# Mutations in a nanobody directed at an Actinomadura transcriptional regulator

The nanobody covers a surface formed by two helical stretches of the target and the loops that follow them, with aromatic side chains at its centre and charged ones around its edge. The target is a winged helix-turn-helix transcriptional regulator from Actinomadura, possibly a single domain of it.

Target sequence: MITTNRFSSSIWDDVEHAILRAAQRPSTCREIATVAGLTPDTVKTQIDVQARGGLIVQSVDGGVRYQLTVAGWKRLFALADTARPGQQAAA

Starting nanobody: EVQLVESGGGLVQTGGSLRLSCTASGSISSETILGWYRQVPGTQYELVAGINYDGIAAYEDSVKGRFTISRDNAKNTLYLQMNSLKPEDTGMYYCAGADLATRPISWGQGTQVTVSS

Backbone model:
């Protein structure tokens, strides 16, 4: 069962945004969880999803740190949700 | 809310270089990300490169090694150094900024880059 208070599409966008925002700089899963206000298990699951989608990659120093790809940056711009009429970032 | 103005576009030969600038008016916080998008006519907008306040950047694969994004936070200015230009780089280039805490995205008006073969 999916409860709307944890995993609705709007809530998933907020969770995704928080993780992507935290991963702008190379960060461990625990660091991301702390910054995003999420549990480490939630972050790990979402990082795996985002990595398979090409939004996050392990950092240049190799190991357990995560960092955004350009696709992750594009998603951050899209999730910033503009109020400007007439123009919008292309996906 | 941030107003963005691009400059530096133009006509250049294949193999040439251009440097785009984007000056932001108004406040930019440490939560602001900046980027360059481009659009080839008849296609979707493509994020070419993005950069955060700390200078951490990412690039589309097709421009890696040829383009360098940078920002000068003291001058509220974003740059894109484009080297080894190819005709497929032709398009309208837009500066974009989003404050991740307050969430309006801002777009510039665009600057045309045309690379002749």

All structures and binding outcomes here come from computation, and none is an experimental measurement. Residues are numbered sequentially along each chain, not by an antibody scheme. Each round mutates the binder and is compared with the incumbent, the best design up to that point.

Round 1. G35S in CDR1, G50N in CDR2 and I105T in CDR3 are predicted to impair binding severely, and the starting design stays. The variant cannot be placed reliably on the target. In the starting design, the two glycines graze the target's F77 and W73 respectively, while I105 rests against F77 and T82. Added polar groups beside these rings may fit poorly, but no single mutation can be blamed.

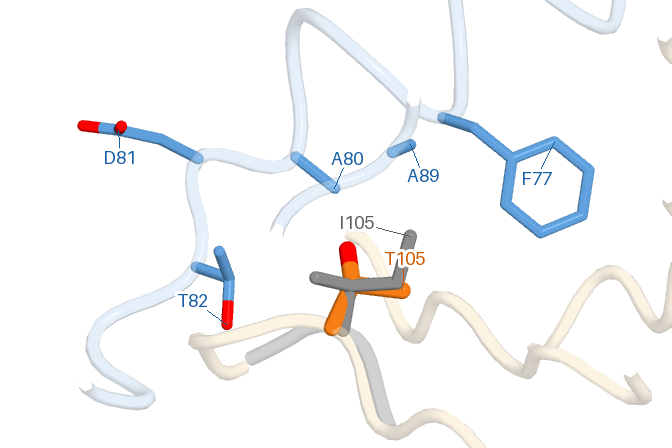
I105T overlaid on the earlier pose near target F77, A80, D81 and T82, with the old side chain gray, the new one orange and target residues blue. Throughout, dashed lines are the polar contacts of just the one model drawn; only those that persist from model to model count as bonds in the text.

Round 2. P104L and I105R, both in CDR3, are predicted to improve binding and are carried forward. Position 104 has no lasting contact before or after. I105 lay against the target's F77 and T82, with a backbone hydrogen bond to T82; R105 instead hydrogen-bonds to the F77 backbone and forms a salt bridge with D81. The binder's L100 also gains a backbone hydrogen bond to target R21. Arginine plausibly suits the exposed carbonyls at a helix end, although removing the proline may contribute too.

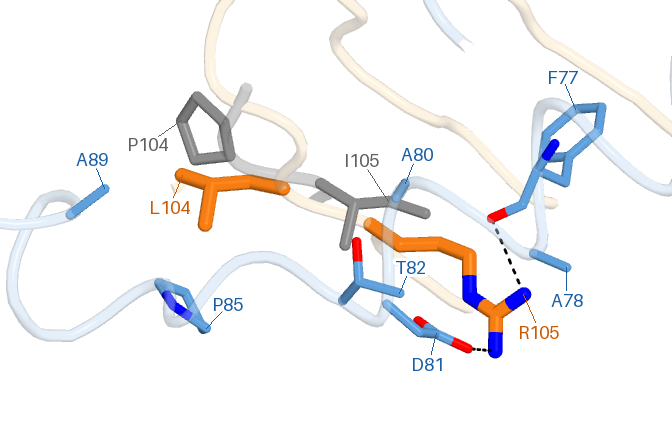
I105R and P104L, with target F77, A80, D81 and T82.

Round 3. G35D, N52V in CDR2 and L100Y in CDR3 bring a large predicted loss and are discarded. No dependable pose emerges. In the incumbent, N52 hydrogen-bonds to target Q24 and lies on W73, and L100 sits against R21 and L76. Valine cannot make that side-chain hydrogen bond, tyrosine needs more room than leucine, and aspartate would put a charge beside F77. Any of these could be responsible.

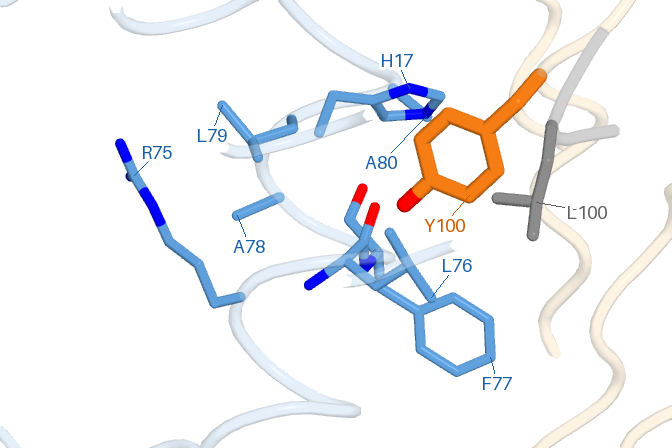
L100Y overlaid on the earlier pose, with target H17, L76, F77 and L79.

Round 4. T102I in CDR3 is predicted to be beneficial and joins the incumbent. T102 only brushes target A83, I102 has no persistent contact, and the backbone hydrogen bond from binder L100 to target R21 disappears. The contacts do not explain the predicted gain.

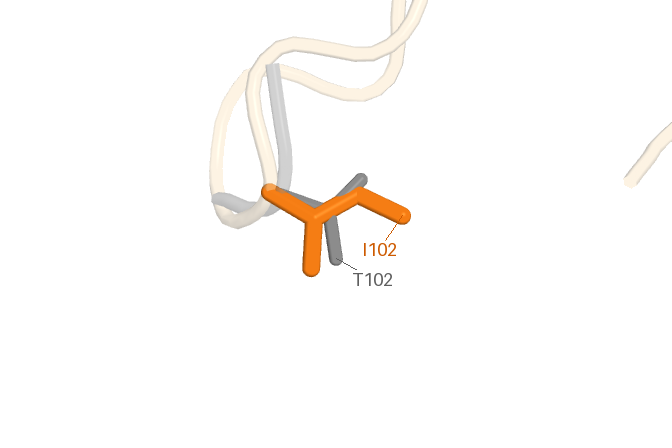
T102I, with the old binder overlaid on the new pose and no target residue near enough to draw.

Round 5. D54S in CDR2, with A98P and L104V in CDR3, is predicted to diminish binding sharply, so the incumbent stands. The variant's placement is uncertain. Serine cannot replace the salt bridge between D54 and target R25, and proline may distort the backbone where A98 meets F77. L104 has only a marginal contact with A80, which makes the other two mutations likelier causes.

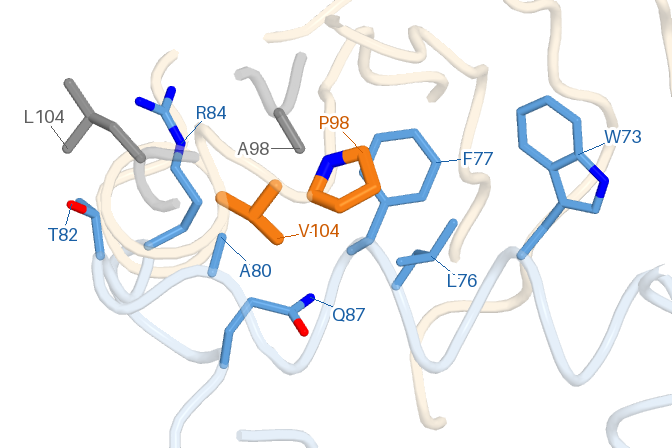
A98P and L104V overlaid on the earlier pose, with target W73, L76, F77 and A80.

Round 6. A98W and R105I are predicted to be strongly deleterious and are not kept. The model finds no convincing pose. Both original residues contact target F77, and R105 also hydrogen-bonds to its backbone, which an isoleucine side chain cannot do. Since the starting design accommodates I105, crowding by the tryptophan is the more plausible cause.

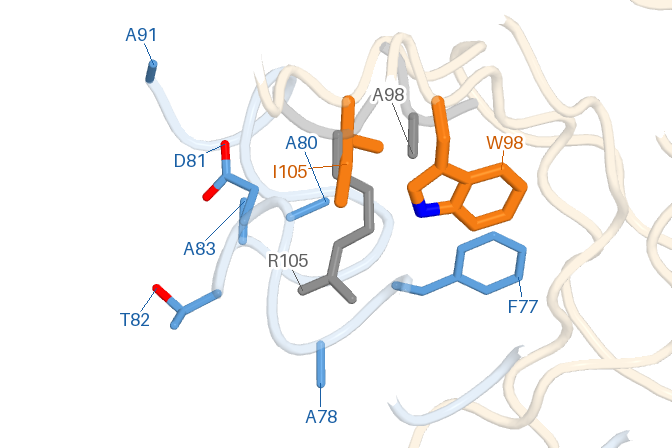
R105I and A98W, with target F77, A80, D81 and T82.

Round 7. A58Y in CDR2, with R103I and R105S in CDR3, gives a large predicted loss and is rejected. Y58 extends the alanine's contact with target W73 to V70 and F77. However, I103 gives up the arginine's salt bridge with D14, its hydrogen bond to the L79 backbone and its packing on H17 and A80, while S105 moves from F77 to A80. The pose shifts: binder E60 pairs with target K74, but binder Y37 and A96 leave F77 and L47 leaves W73. The new contacts apparently do not compensate for the disrupted ones.

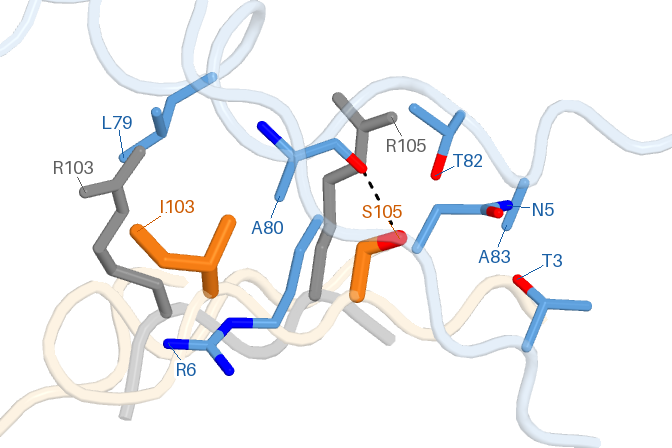
R105S and R103I, with target L79, A80, T82 and A83.

Round 8. S30R in CDR1, A57T in CDR2 and L104R are predicted to boost binding, and the variant becomes the incumbent. Positions 30 and 57 make no sustained contact in either form. L104 skims target A80, and R104 also reaches lightly to D81 and T82. Elsewhere, binder Y45 gains a backbone hydrogen bond to target K74, and L100 recovers its bond to R21. A positive charge near D81 may help, but the effect could be indirect and belongs to the set as a whole.

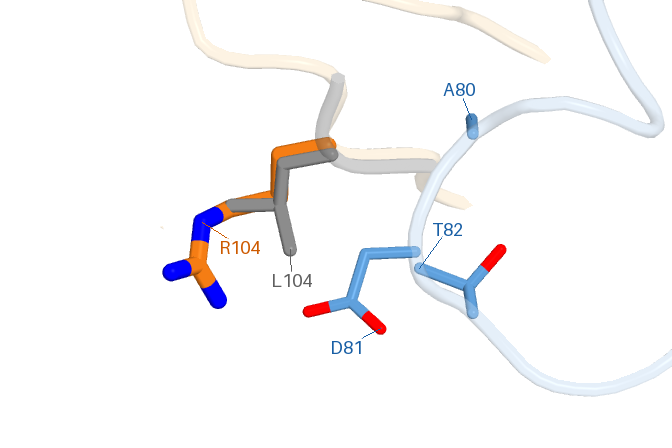
L104R, with target A80, D81 and T82.

Round 9. L100D alone is predicted to impair binding greatly and is dropped. Leucine packs against target R21 and L76 and hydrogen-bonds to R21 through its backbone. Aspartate still touches R21 and gains a hydrogen bond to H17, but loses L76 and the backbone bond; the bond from binder Y45 to target K74 also goes. No salt bridge forms despite the neighbouring arginine, suggesting that this site is better filled by a nonpolar side chain.

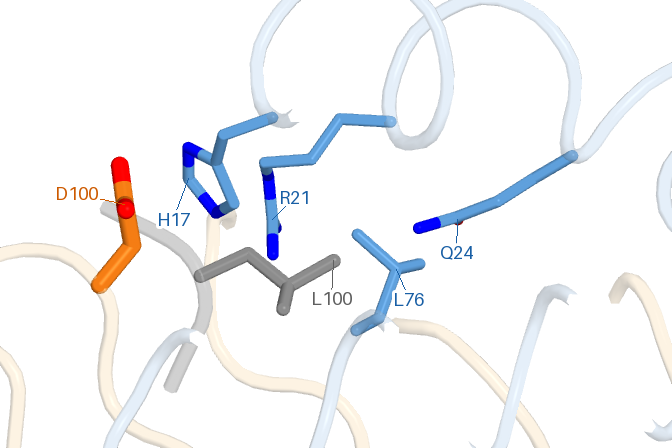
L100D, with target H17, R21, Q24 and L76.

Round 10. I56V in CDR2, L100V and R103M are predicted to be highly deleterious, leaving the incumbent in place. The shorter V56 no longer packs on target Q24 and R25. V100 keeps R21 and L76, but its backbone hydrogen bond switches to H17. M103 retains H17 while losing the D14 salt bridge and the hydrogen bonds to the L79 and D81 backbone. Binder Y45 also loses its bond to K74, and L47 its contact with V70. These conservative-looking mutations seem to loosen several parts of the interface together.

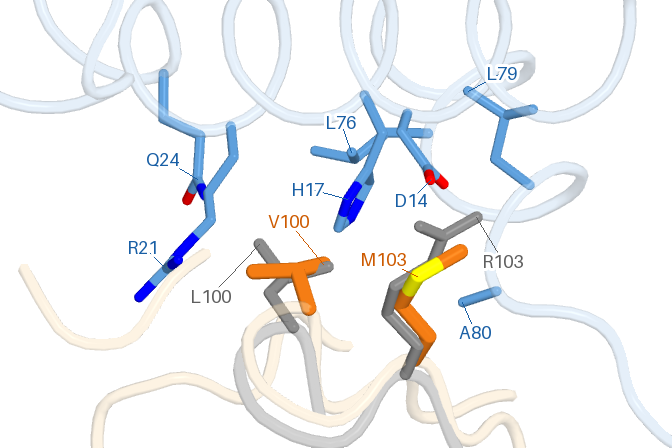
R103M and L100V, with target D14, H17, R21, L76 and L79.

Round 11. G35E and G97Y, the latter in CDR3, are predicted to diminish binding severely and are set aside. No reliable complex is obtained. Both glycines lie just within reach of target F77, so large side chains here may take up the space that its ring needs.

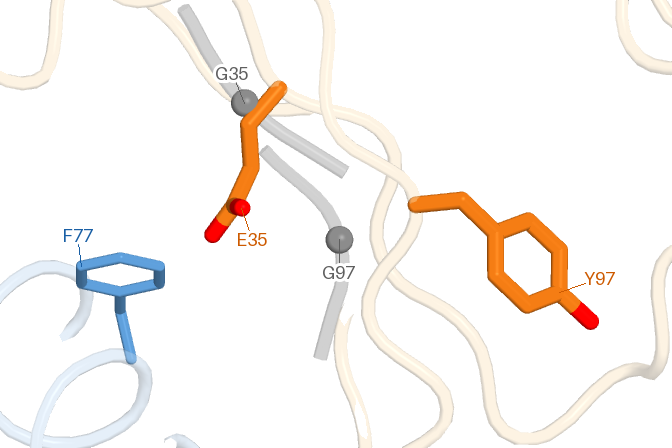
G35E and G97Y, with target F77.

Round 12. Y59R in CDR2 and L100I produce a large predicted loss and are not adopted. Position 59 only grazes target V70 in either form. I100 stays on R21 but loses L76, its backbone hydrogen bond moves to H17, and binder Y45 again loses its bond to K74. The changed contacts point to position 100, where shape may matter as well as hydrophobicity, though an effect of Y59R cannot be excluded.

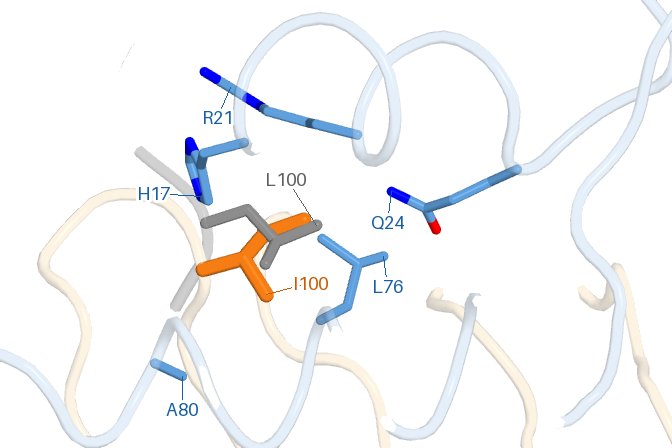
L100I, with target H17, R21, L76 and A80.

Round 13. N52Y and R105W are predicted to impair binding markedly, and the incumbent is retained. The variant has no well-defined pose. N52 bonds to target Q24 beside W73, while R105 now hydrogen-bonds to the backbone of F77 and T82 and packs along F77, A80 and T82. Bulky rings may fail to reproduce either arrangement.

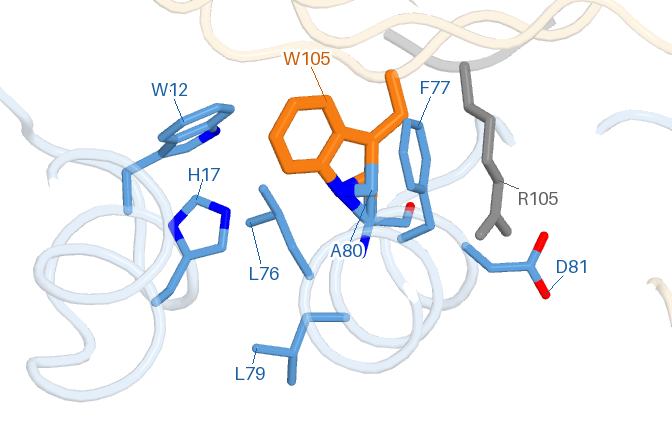
R105W, with target L76, F77, A80 and D81.

Round 14. I28L in CDR1, R104S and R105L are predicted to be neutral and do not displace the incumbent. Position 28 has no lasting contact either way, and S104 keeps only a light touch on target A80. L105 gives up the arginine's hydrogen bonds but packs on F77, A80 and D81. Nonpolar packing can apparently substitute here, and neither arginine appears essential.

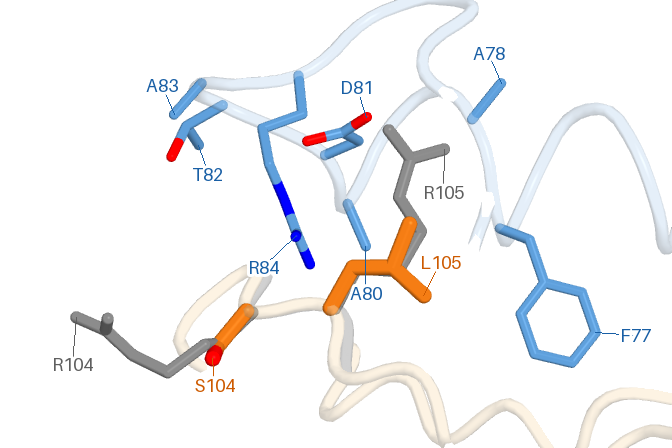
R105L and R104S, with target F77, A80, D81 and T82.

Round 15. E31P in CDR1, G35A and L100T give a predicted loss and are not carried forward. P31 gives up the glutamate's salt bridge with target R21, while A35 makes fuller contact with F77 than glycine does. T100 keeps R21 and L76 and hydrogen-bonds to R21, with its backbone bond moving to H17. The missing salt bridge and altered fit at position 100 are both plausible causes. The pose survives, suggesting that position 35 has room for a methyl group.

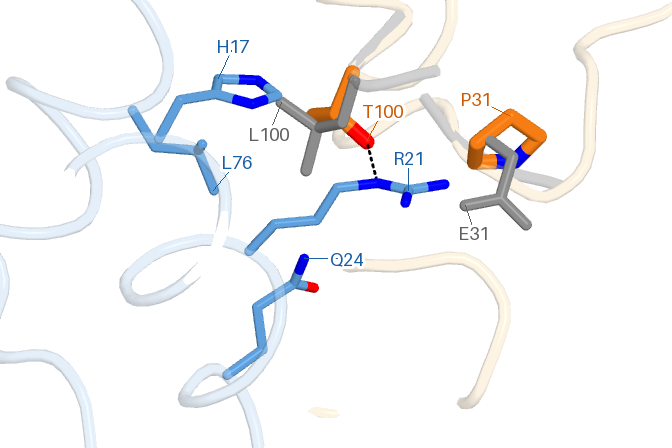
L100T and E31P, with target H17, R21, Q24 and L76.

Round 16. I51L and N52S in CDR2, together with L100G, are predicted to be strongly deleterious and are discarded. The binder cannot be positioned with confidence. I51 is only marginally in contact with target W73. Serine may be too short to reach Q24 as N52 does, and glycine removes the side chain that lies against R21 and L76.

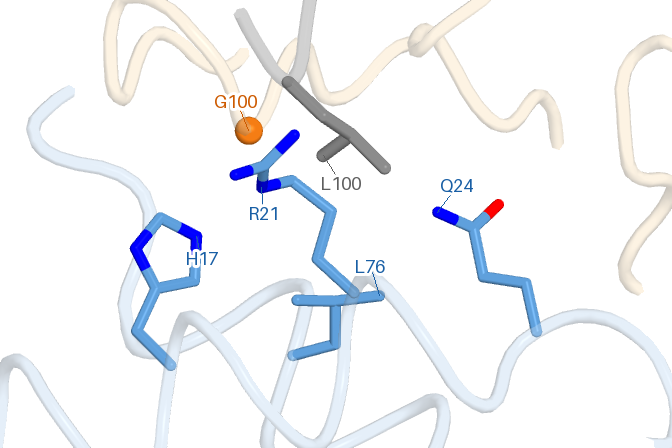
L100G, with target H17, R21, Q24 and L76.

The best design is that of round 8, which differs from the start by S30R, A57T, T102I, P104R and I105R. It is predicted to bind far better than the starting nanobody, with moderate confidence in the modelled interface.

Final nanobody: EVQLVESGGGLVQTGGSLRLSCTASGSISRETILGWYRQVPGTQYELVAGINYDGITAYEDSVKGRFTISRDNAKNTLYLQMNSLKPEDTGMYYCAGADLAIRRRSWGQGTQVTVSS

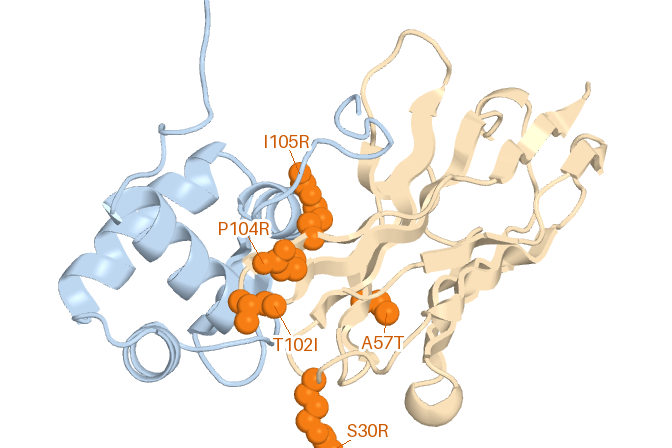
The whole final complex, with the target pale blue, the binder pale orange and side chains that differ from the start as orange spheres.

The predictions favor a close nonpolar fit around the target's W73 and F77, supplied by binder I33, Y37, L47, A58, A96 and A98. They favor keeping binder positions 35, 50, 97 and 98 small, although the evidence comes from combined mutations. Around this core, the preferred design pairs binder E31 with target R21, D54 with R25 and R103 with D14, while N52 hydrogen-bonds to Q24 and I56 packs on Q24 and R25.

At binder position 100, the predictions favor leucine against target R21 and L76: every variant replacing it fares worse, though only aspartate is tested alone. Position 105 is more permissive, taking arginine for hydrogen bonds to the target backbone or leucine for packing. Positions 30, 57, 102 and 104 have little direct contact and offer room for variation. The changes to avoid, on these predictions, are bulk or charge crowded against the two aromatic rings, removal of the surrounding salt bridges, and replacement of L100 even by a close chemical relative.